Mutating a nanobody against a four helix bundle protein

The target was a four helix bundle protein from Candidatus Uhrbacteria: MFDFEKLVAYQKAKEVNQKIQKILIDKKINAFLRDQLYRASVSMVINIAEGTGKLSKQDRKNFYVISRGSVFECASLLELICDENIITNKELVNLKSNLEEVSRLLSGLINSFTK

The starting nanobody, numbered sequentially along the chain, was: QVQLQESGGGLVQPGGSLRLSCAASGSIKSIIQEGWYRQPPGKQREWVATIFAAGRTIYADSVKGRFAISRDNAKNTVYLQMNDLKPEDTAVYYCNARMIFGISWGQGTQVTVSS

Here is the predicted structure of the unmutated complex.
């Protein structure tokens, strides 16, 4: 079992990515927003996994910072998609709640490497 | 495969500016995020900046306010504008492109900041 599989941040990021991937499959989204959301959601997950494989604490922290940036990008893209009435406000609130949890977990990981 | 080619490095005095370019070719639609890293003499490669699919940027603390990453999608080129250069910015600068299953790196371009 890889070290990242045990991280709650990874598990939660993977869960929200699965929900986002379902939206990308089920909904008709313009190609630009679809591509941007896909990329951001995958980046959120894989940067956590890659961070756990780094030996230096600074490299681990940097990958978690990159992942957290992708969380914010997912949230903003989902808001735009909601503004186009592609997803409901209830769906947006639920997805943002999941993304906020991932952000808090990443912040905890990032702060653990300060000093 | 994605091929990356950096350019724009050189010798510059402290306080000077350089703009690095990273041209991407090949399977560029597989890229999900791009960034810049640097390797100072005798040190390990360190993260400098990342640009996400929607254009959001993040920076290492050591370069915030001095460096700016940007992307020209029509030219498939990522830039790093480096201002107020300091001797500690001396390094080989690498761009990278992240795909789902790997990372492509350029060959690097030398930046030397010396009086």

Every structure and binding effect described here was predicted by computation rather than measured.

When I32M in CDR1 and G55E in CDR2 were modeled together, the complex with the target was destabilized. Neither the starting nanobody nor this candidate could be placed reliably on the target, so there were no contacts to explain the difference. The starting sequence remained the working design.

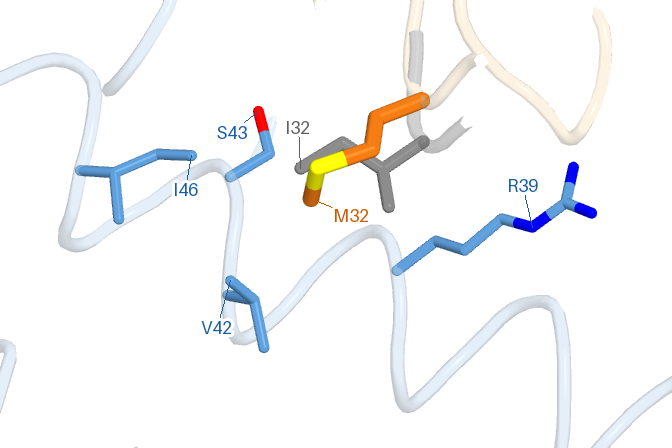
I32M near target Arg39, Val42, Ser43 and Ile46, with the old side chain in gray, the new one in orange and target residues in blue. Dashes in these pictures mark polar contacts in a single prediction; the text counts only contacts that most of the models share.

The candidate carrying I32D and A54R came out worse than the working design in the predictions. Both mutations swapped a nonpolar side chain for a charged one, but the binding geometry was still uncertain and offered no explanation. Neither was kept.

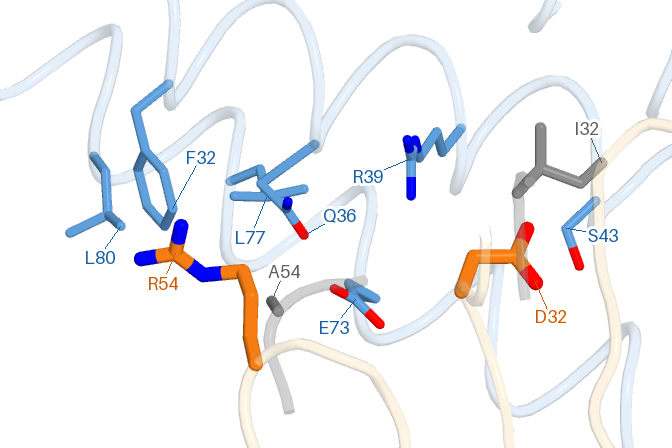
I32D and A54R, with target residues including Gln36, Arg39, Ser43 and Glu73.

With I32L and R56S, predicted binding improved, and this became the working design. The nanobody now had a defined position: its Leu32 rested against target Arg39 and Ile46, and its Ser56 in CDR2 hydrogen bonded to target Glu73. Leucine can lie along the nonpolar stem of an arginine, and a serine hydroxyl is a good short-range partner for a carboxylate. Either mutation could have been responsible.

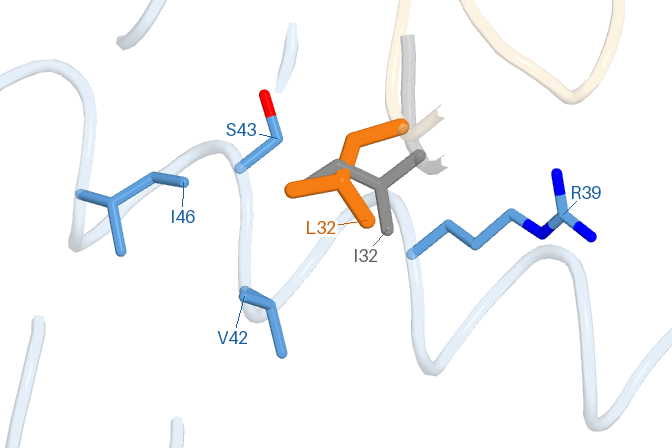
I32L beside target Arg39, Val42, Ser43 and Ile46.

After A54T and I103E, the predicted affinity was lower, and both were dropped. Thr54 kept alanine's packing against target Gln36, Glu73 and Leu77, but traded backbone hydrogen bonds to the first two for a side-chain bond to Glu73. In CDR3, Ile103 had leaned on target Phe63, whereas Glu103 sat near the similarly charged target Glu50. Repulsion and the lost backbone bonds were both plausible costs.

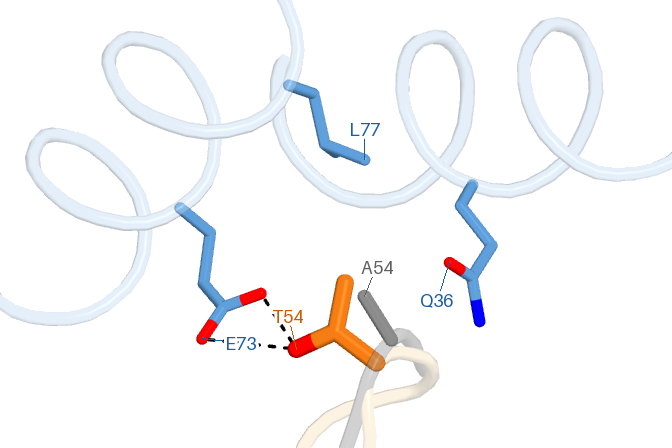
A54T with target Gln36, Glu73 and Leu77.

The computed effect of F52L on binding was strongly positive, and it was carried forward. Phe52 in CDR2 had contacted target Ile66, Gly69, Ser70 and Glu73, while leucine reached only Gly69 and Glu73. However, binder Ala53, Gly55 and Ser56 all gained backbone hydrogen bonds to Glu73. The smaller side chain probably let the loop settle around that carboxylate. This apparently outweighed the loss of binder Gln33's hydrogen bond to target Ser43, and of packing by binder Trp47 on target Val65 and binder Ala54 on target Gln36.

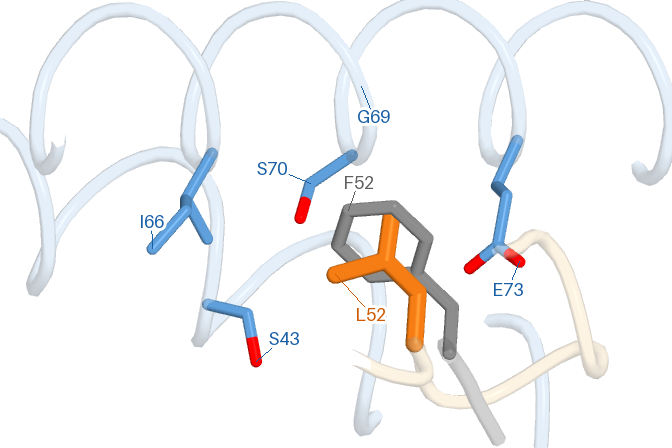
F52L among target Ile66, Gly69, Ser70 and Glu73.

Introducing L32I and S56E lowered the predicted affinity sharply, so the working design stood. Ile32 still lay against target Arg39. Glu56 kept the backbone bond to target Glu73 but lost serine's side-chain bond and put one acid beside another. That looked the likelier problem, although isoleucine's different branching may also have mattered. New contacts elsewhere, including binder Ile58 against target Ile66, did not compensate.

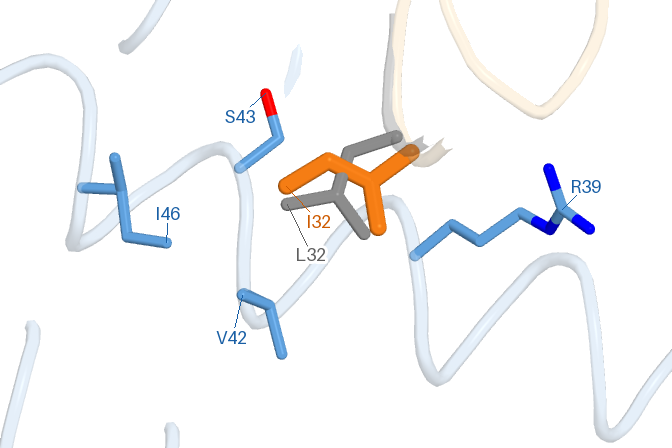
L32I beside target Arg39, Val42, Ser43 and Ile46.

Modeling K29S with A53V gave a less stable complex, and the pair was discarded. Binder position 29 bonded to target Arg39 through its backbone with either side chain. Val53 added contact with target Ala40, but its backbone bonded to target Gln36 instead of Glu73. The branched side chain may have pulled the loop away from that glutamate.

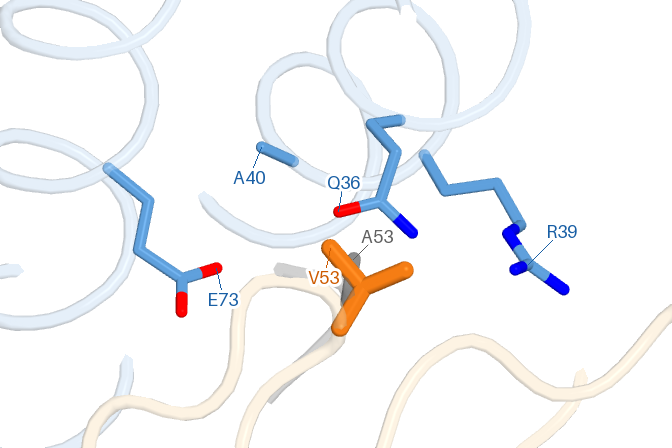
A53V with target Gln36, Arg39, Ala40 and Glu73.

Compared with the working design, I58T plus I100L was predicted to bind worse and was not adopted. Ile58 had only grazed target Val65, Ile66 and Gly69, and threonine settled against Val65. In CDR3, Ile100 had rested on target Val42, which leucine hardly reached. Binder Ala53 gained a backbone bond to target Gln36, and binder Asp61 a salt bridge to target Lys61, so the contacts did not clearly explain the decline.

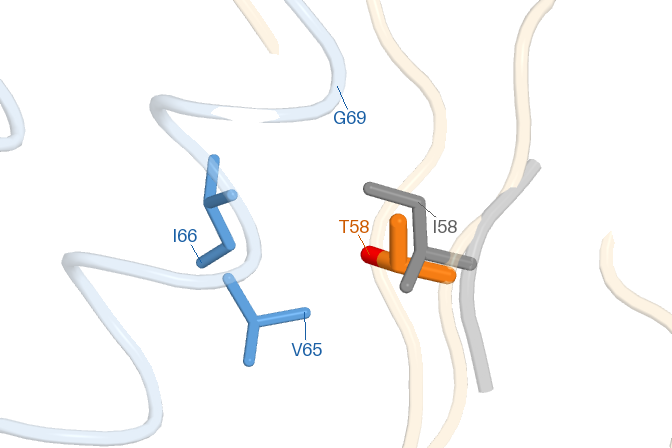
I58T near target Val65, Ile66 and Gly69.

With I100V, predicted binding held about steady, and the working design kept isoleucine. The shorter valine only brushed target Tyr38 and Val42, suggesting that close packing on Val42 contributed little.

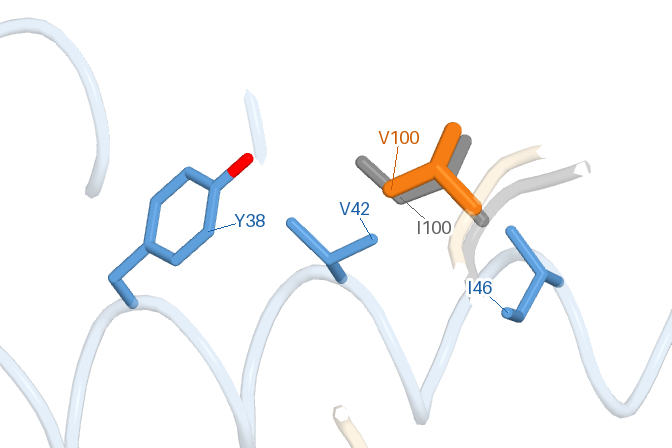
I100V near target Tyr38, Val42 and Ile46.

After L32D, the predicted affinity was much lower, and leucine stayed. Leu32 had lain against target Arg39, whereas the aspartate candidate could not be positioned with any certainty. An acid beside an arginine might sound attractive, but this spot seemed to need nonpolar contact, and a carboxylate is costly to shield from water.

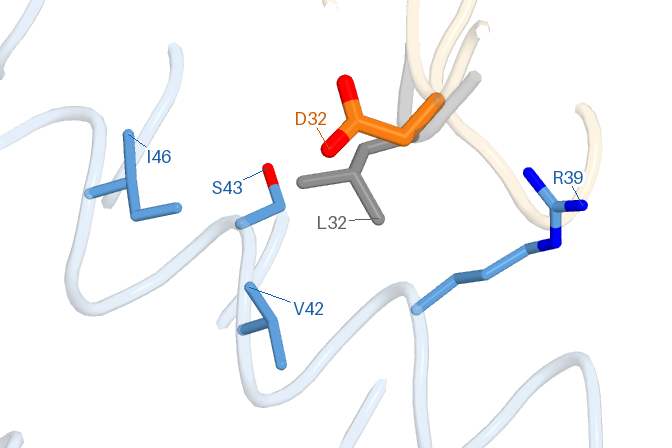
L32D near target Arg39, Val42, Ser43 and Ile46.

The modeled effect of G55S and R98K was roughly neutral, and they were not carried forward. Ser55 preserved glycine's backbone bond to target Glu73. Lys98 in CDR3, like arginine, lay against target Ile46 and formed a salt bridge with target Glu50. Both residues offer a long nonpolar stem with a positive tip, which probably made them interchangeable here.

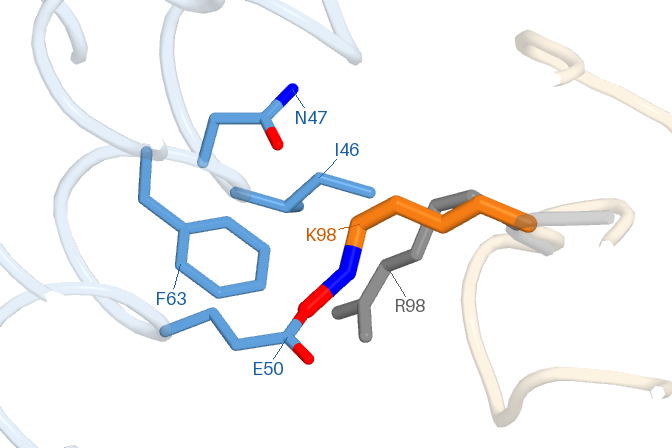
R98K with target Ile46, Asn47, Glu50 and Phe63.

Introducing S30V and L32E greatly reduced the predicted affinity, and both were rejected. Binder Ser30 had made only glancing contact with target Arg39, against which Leu32 packed, and the new candidate had no dependable binding geometry. This echoed the aspartate result at position 32, although a contribution from Val30 could not be excluded.

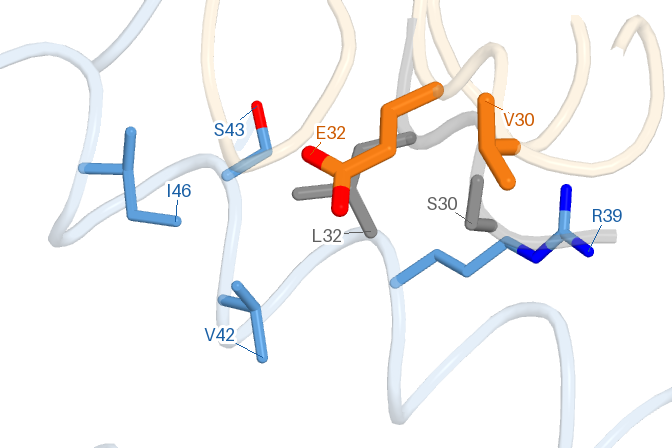
S30V and L32E near target Arg39, Val42, Ser43 and Ile46.

When A54S and S56L were modeled, the complex was greatly destabilized, leaving the working design unchanged. Ser54 added a side-chain hydrogen bond to target Glu73. Leu56, however, lost both of serine's bonds to Glu73 and lay against target Gly69 instead, while binder Ala53 and Gly55 lost their backbone bonds to the glutamate. The bulky leucine may have disrupted the loop's hold on it.

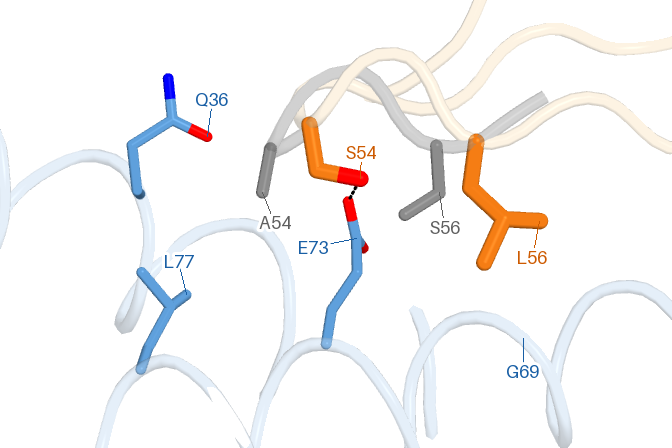
A54S and S56L with target Gln36, Gly69, Glu73 and Leu77.

I100A was computed to be about equivalent to the working design and was not kept. Alanine gave up the packing on target Val42 and only skimmed target Ile46. As with valine, shortening this side chain appeared to cost little.

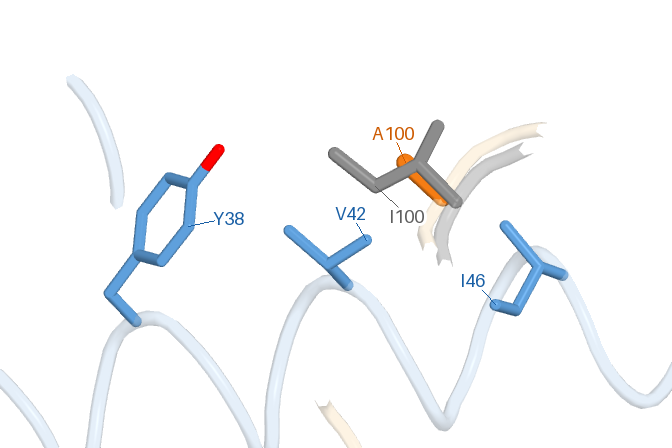
I100A near target Tyr38, Val42 and Ile46.

With S56V and I100S, predicted binding weakened, and neither was retained. Val56 kept the backbone bond and packing with target Glu73 but had no hydroxyl to offer it. Ser100 left target Val42 for a faint contact with Ile46, much as alanine had. That pointed toward the missing hydroxyl at position 56, though a penalty for polarity at position 100 remained possible.

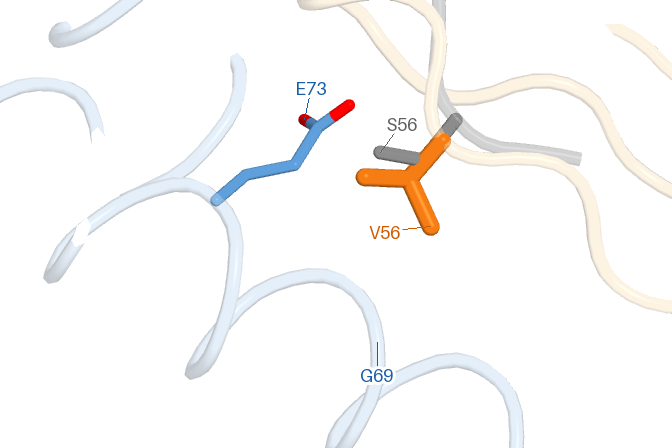
S56V with target Gly69 and Glu73.

After Q33K, the predicted affinity was far lower, so the mutation was dropped. Gln33 in CDR1 had hydrogen bonded to target Asn47, and with lysine the nanobody could no longer be placed reliably. A positive charge may have been hard to accommodate within this part of the interface.

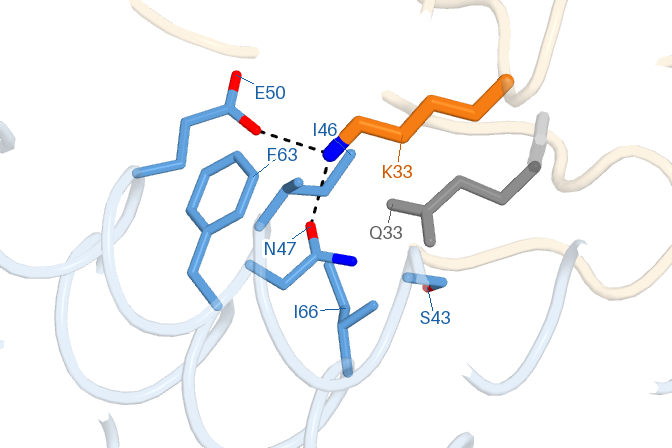
Q33K among target Ser43, Ile46, Asn47, Glu50, Phe63 and Ile66.

The predicted effect of Q33Y together with I103M was positive, and this became the working design. Tyr33 preserved the hydrogen bond to target Asn47 and added packing against target Ser43, Asn47 and Ile66, as suits a broad ring with a polar tip. Ile103 had by then been making only marginal contact with target Glu50, whereas the flexible Met103 rested against target Phe63. Both gained packing, so neither could be credited alone.

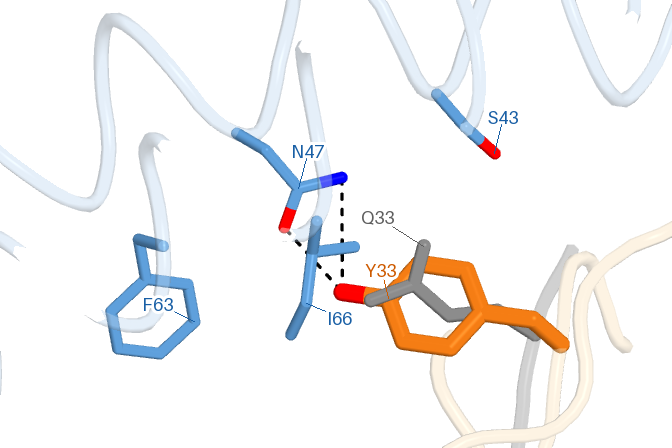
Q33Y with target Ser43, Asn47, Phe63 and Ile66.

Introducing K29S and G55A left the predicted affinity about the same, and the working design was kept. Binder positions 29 and 55 retained their backbone bonds to target Arg39 and Glu73, respectively, which probably explains the tolerance. It also suggested that A53V had been the costly half of the earlier K29S candidate.

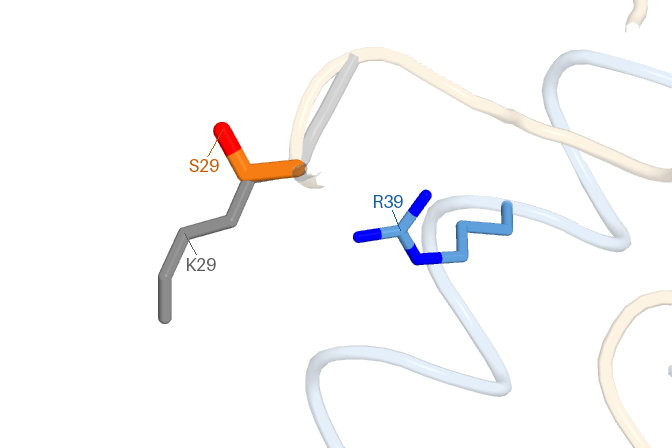
K29S beside target Arg39.

The best design overall carried I32L, Q33Y, F52L, R56S and I103M. It had a confidently modeled interface and was predicted to bind far better than the start: QVQLQESGGGLVQPGGSLRLSCAASGSIKSILYEGWYRQPPGKQREWVATILAAGSTIYADSVKGRFAISRDNAKNTVYLQMNDLKPEDTAVYYCNARMIFGMSWGQGTQVTVSS

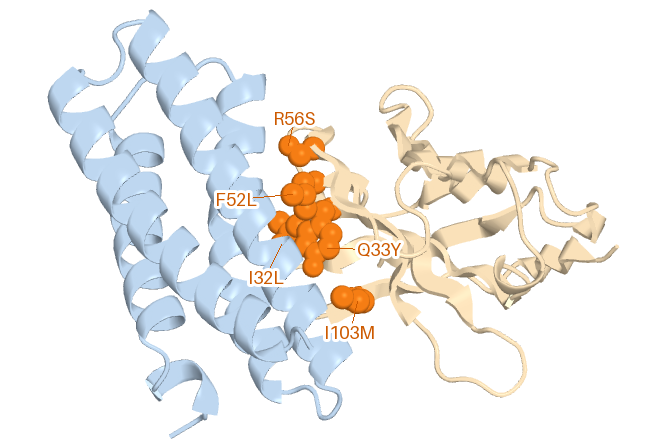
The final complex, with the target in pale blue, the binder in pale orange and the side chains that differ from the start as orange spheres.

For this helical face of the target, the predictions favored a compact CDR2 loop gripping target Glu73 through the backbone of binder residues 53 to 56. That meant leucine rather than phenylalanine at 52, alanines at 53 and 54, a small residue at 55 and serine at 56. Every candidate that replaced Ser56, Ala53 or Ala54 fared worse, although each carried a second mutation.

In CDR1, the models favored Leu32 against target Arg39, supported by backbone bonds from binder residues 29 and 31, and Tyr33 both packing and hydrogen bonding at target Asn47. In CDR3, they favored arginine or lysine at 98 for target Ile46 and Glu50, and a nonpolar residue such as methionine at 103 for target Phe63. Position 100 tolerated smaller nonpolar side chains. The predictions argued against acids at binder position 32 and lysine at 33 and, less certainly, against acids at 56 and 103, next to the target's own glutamates.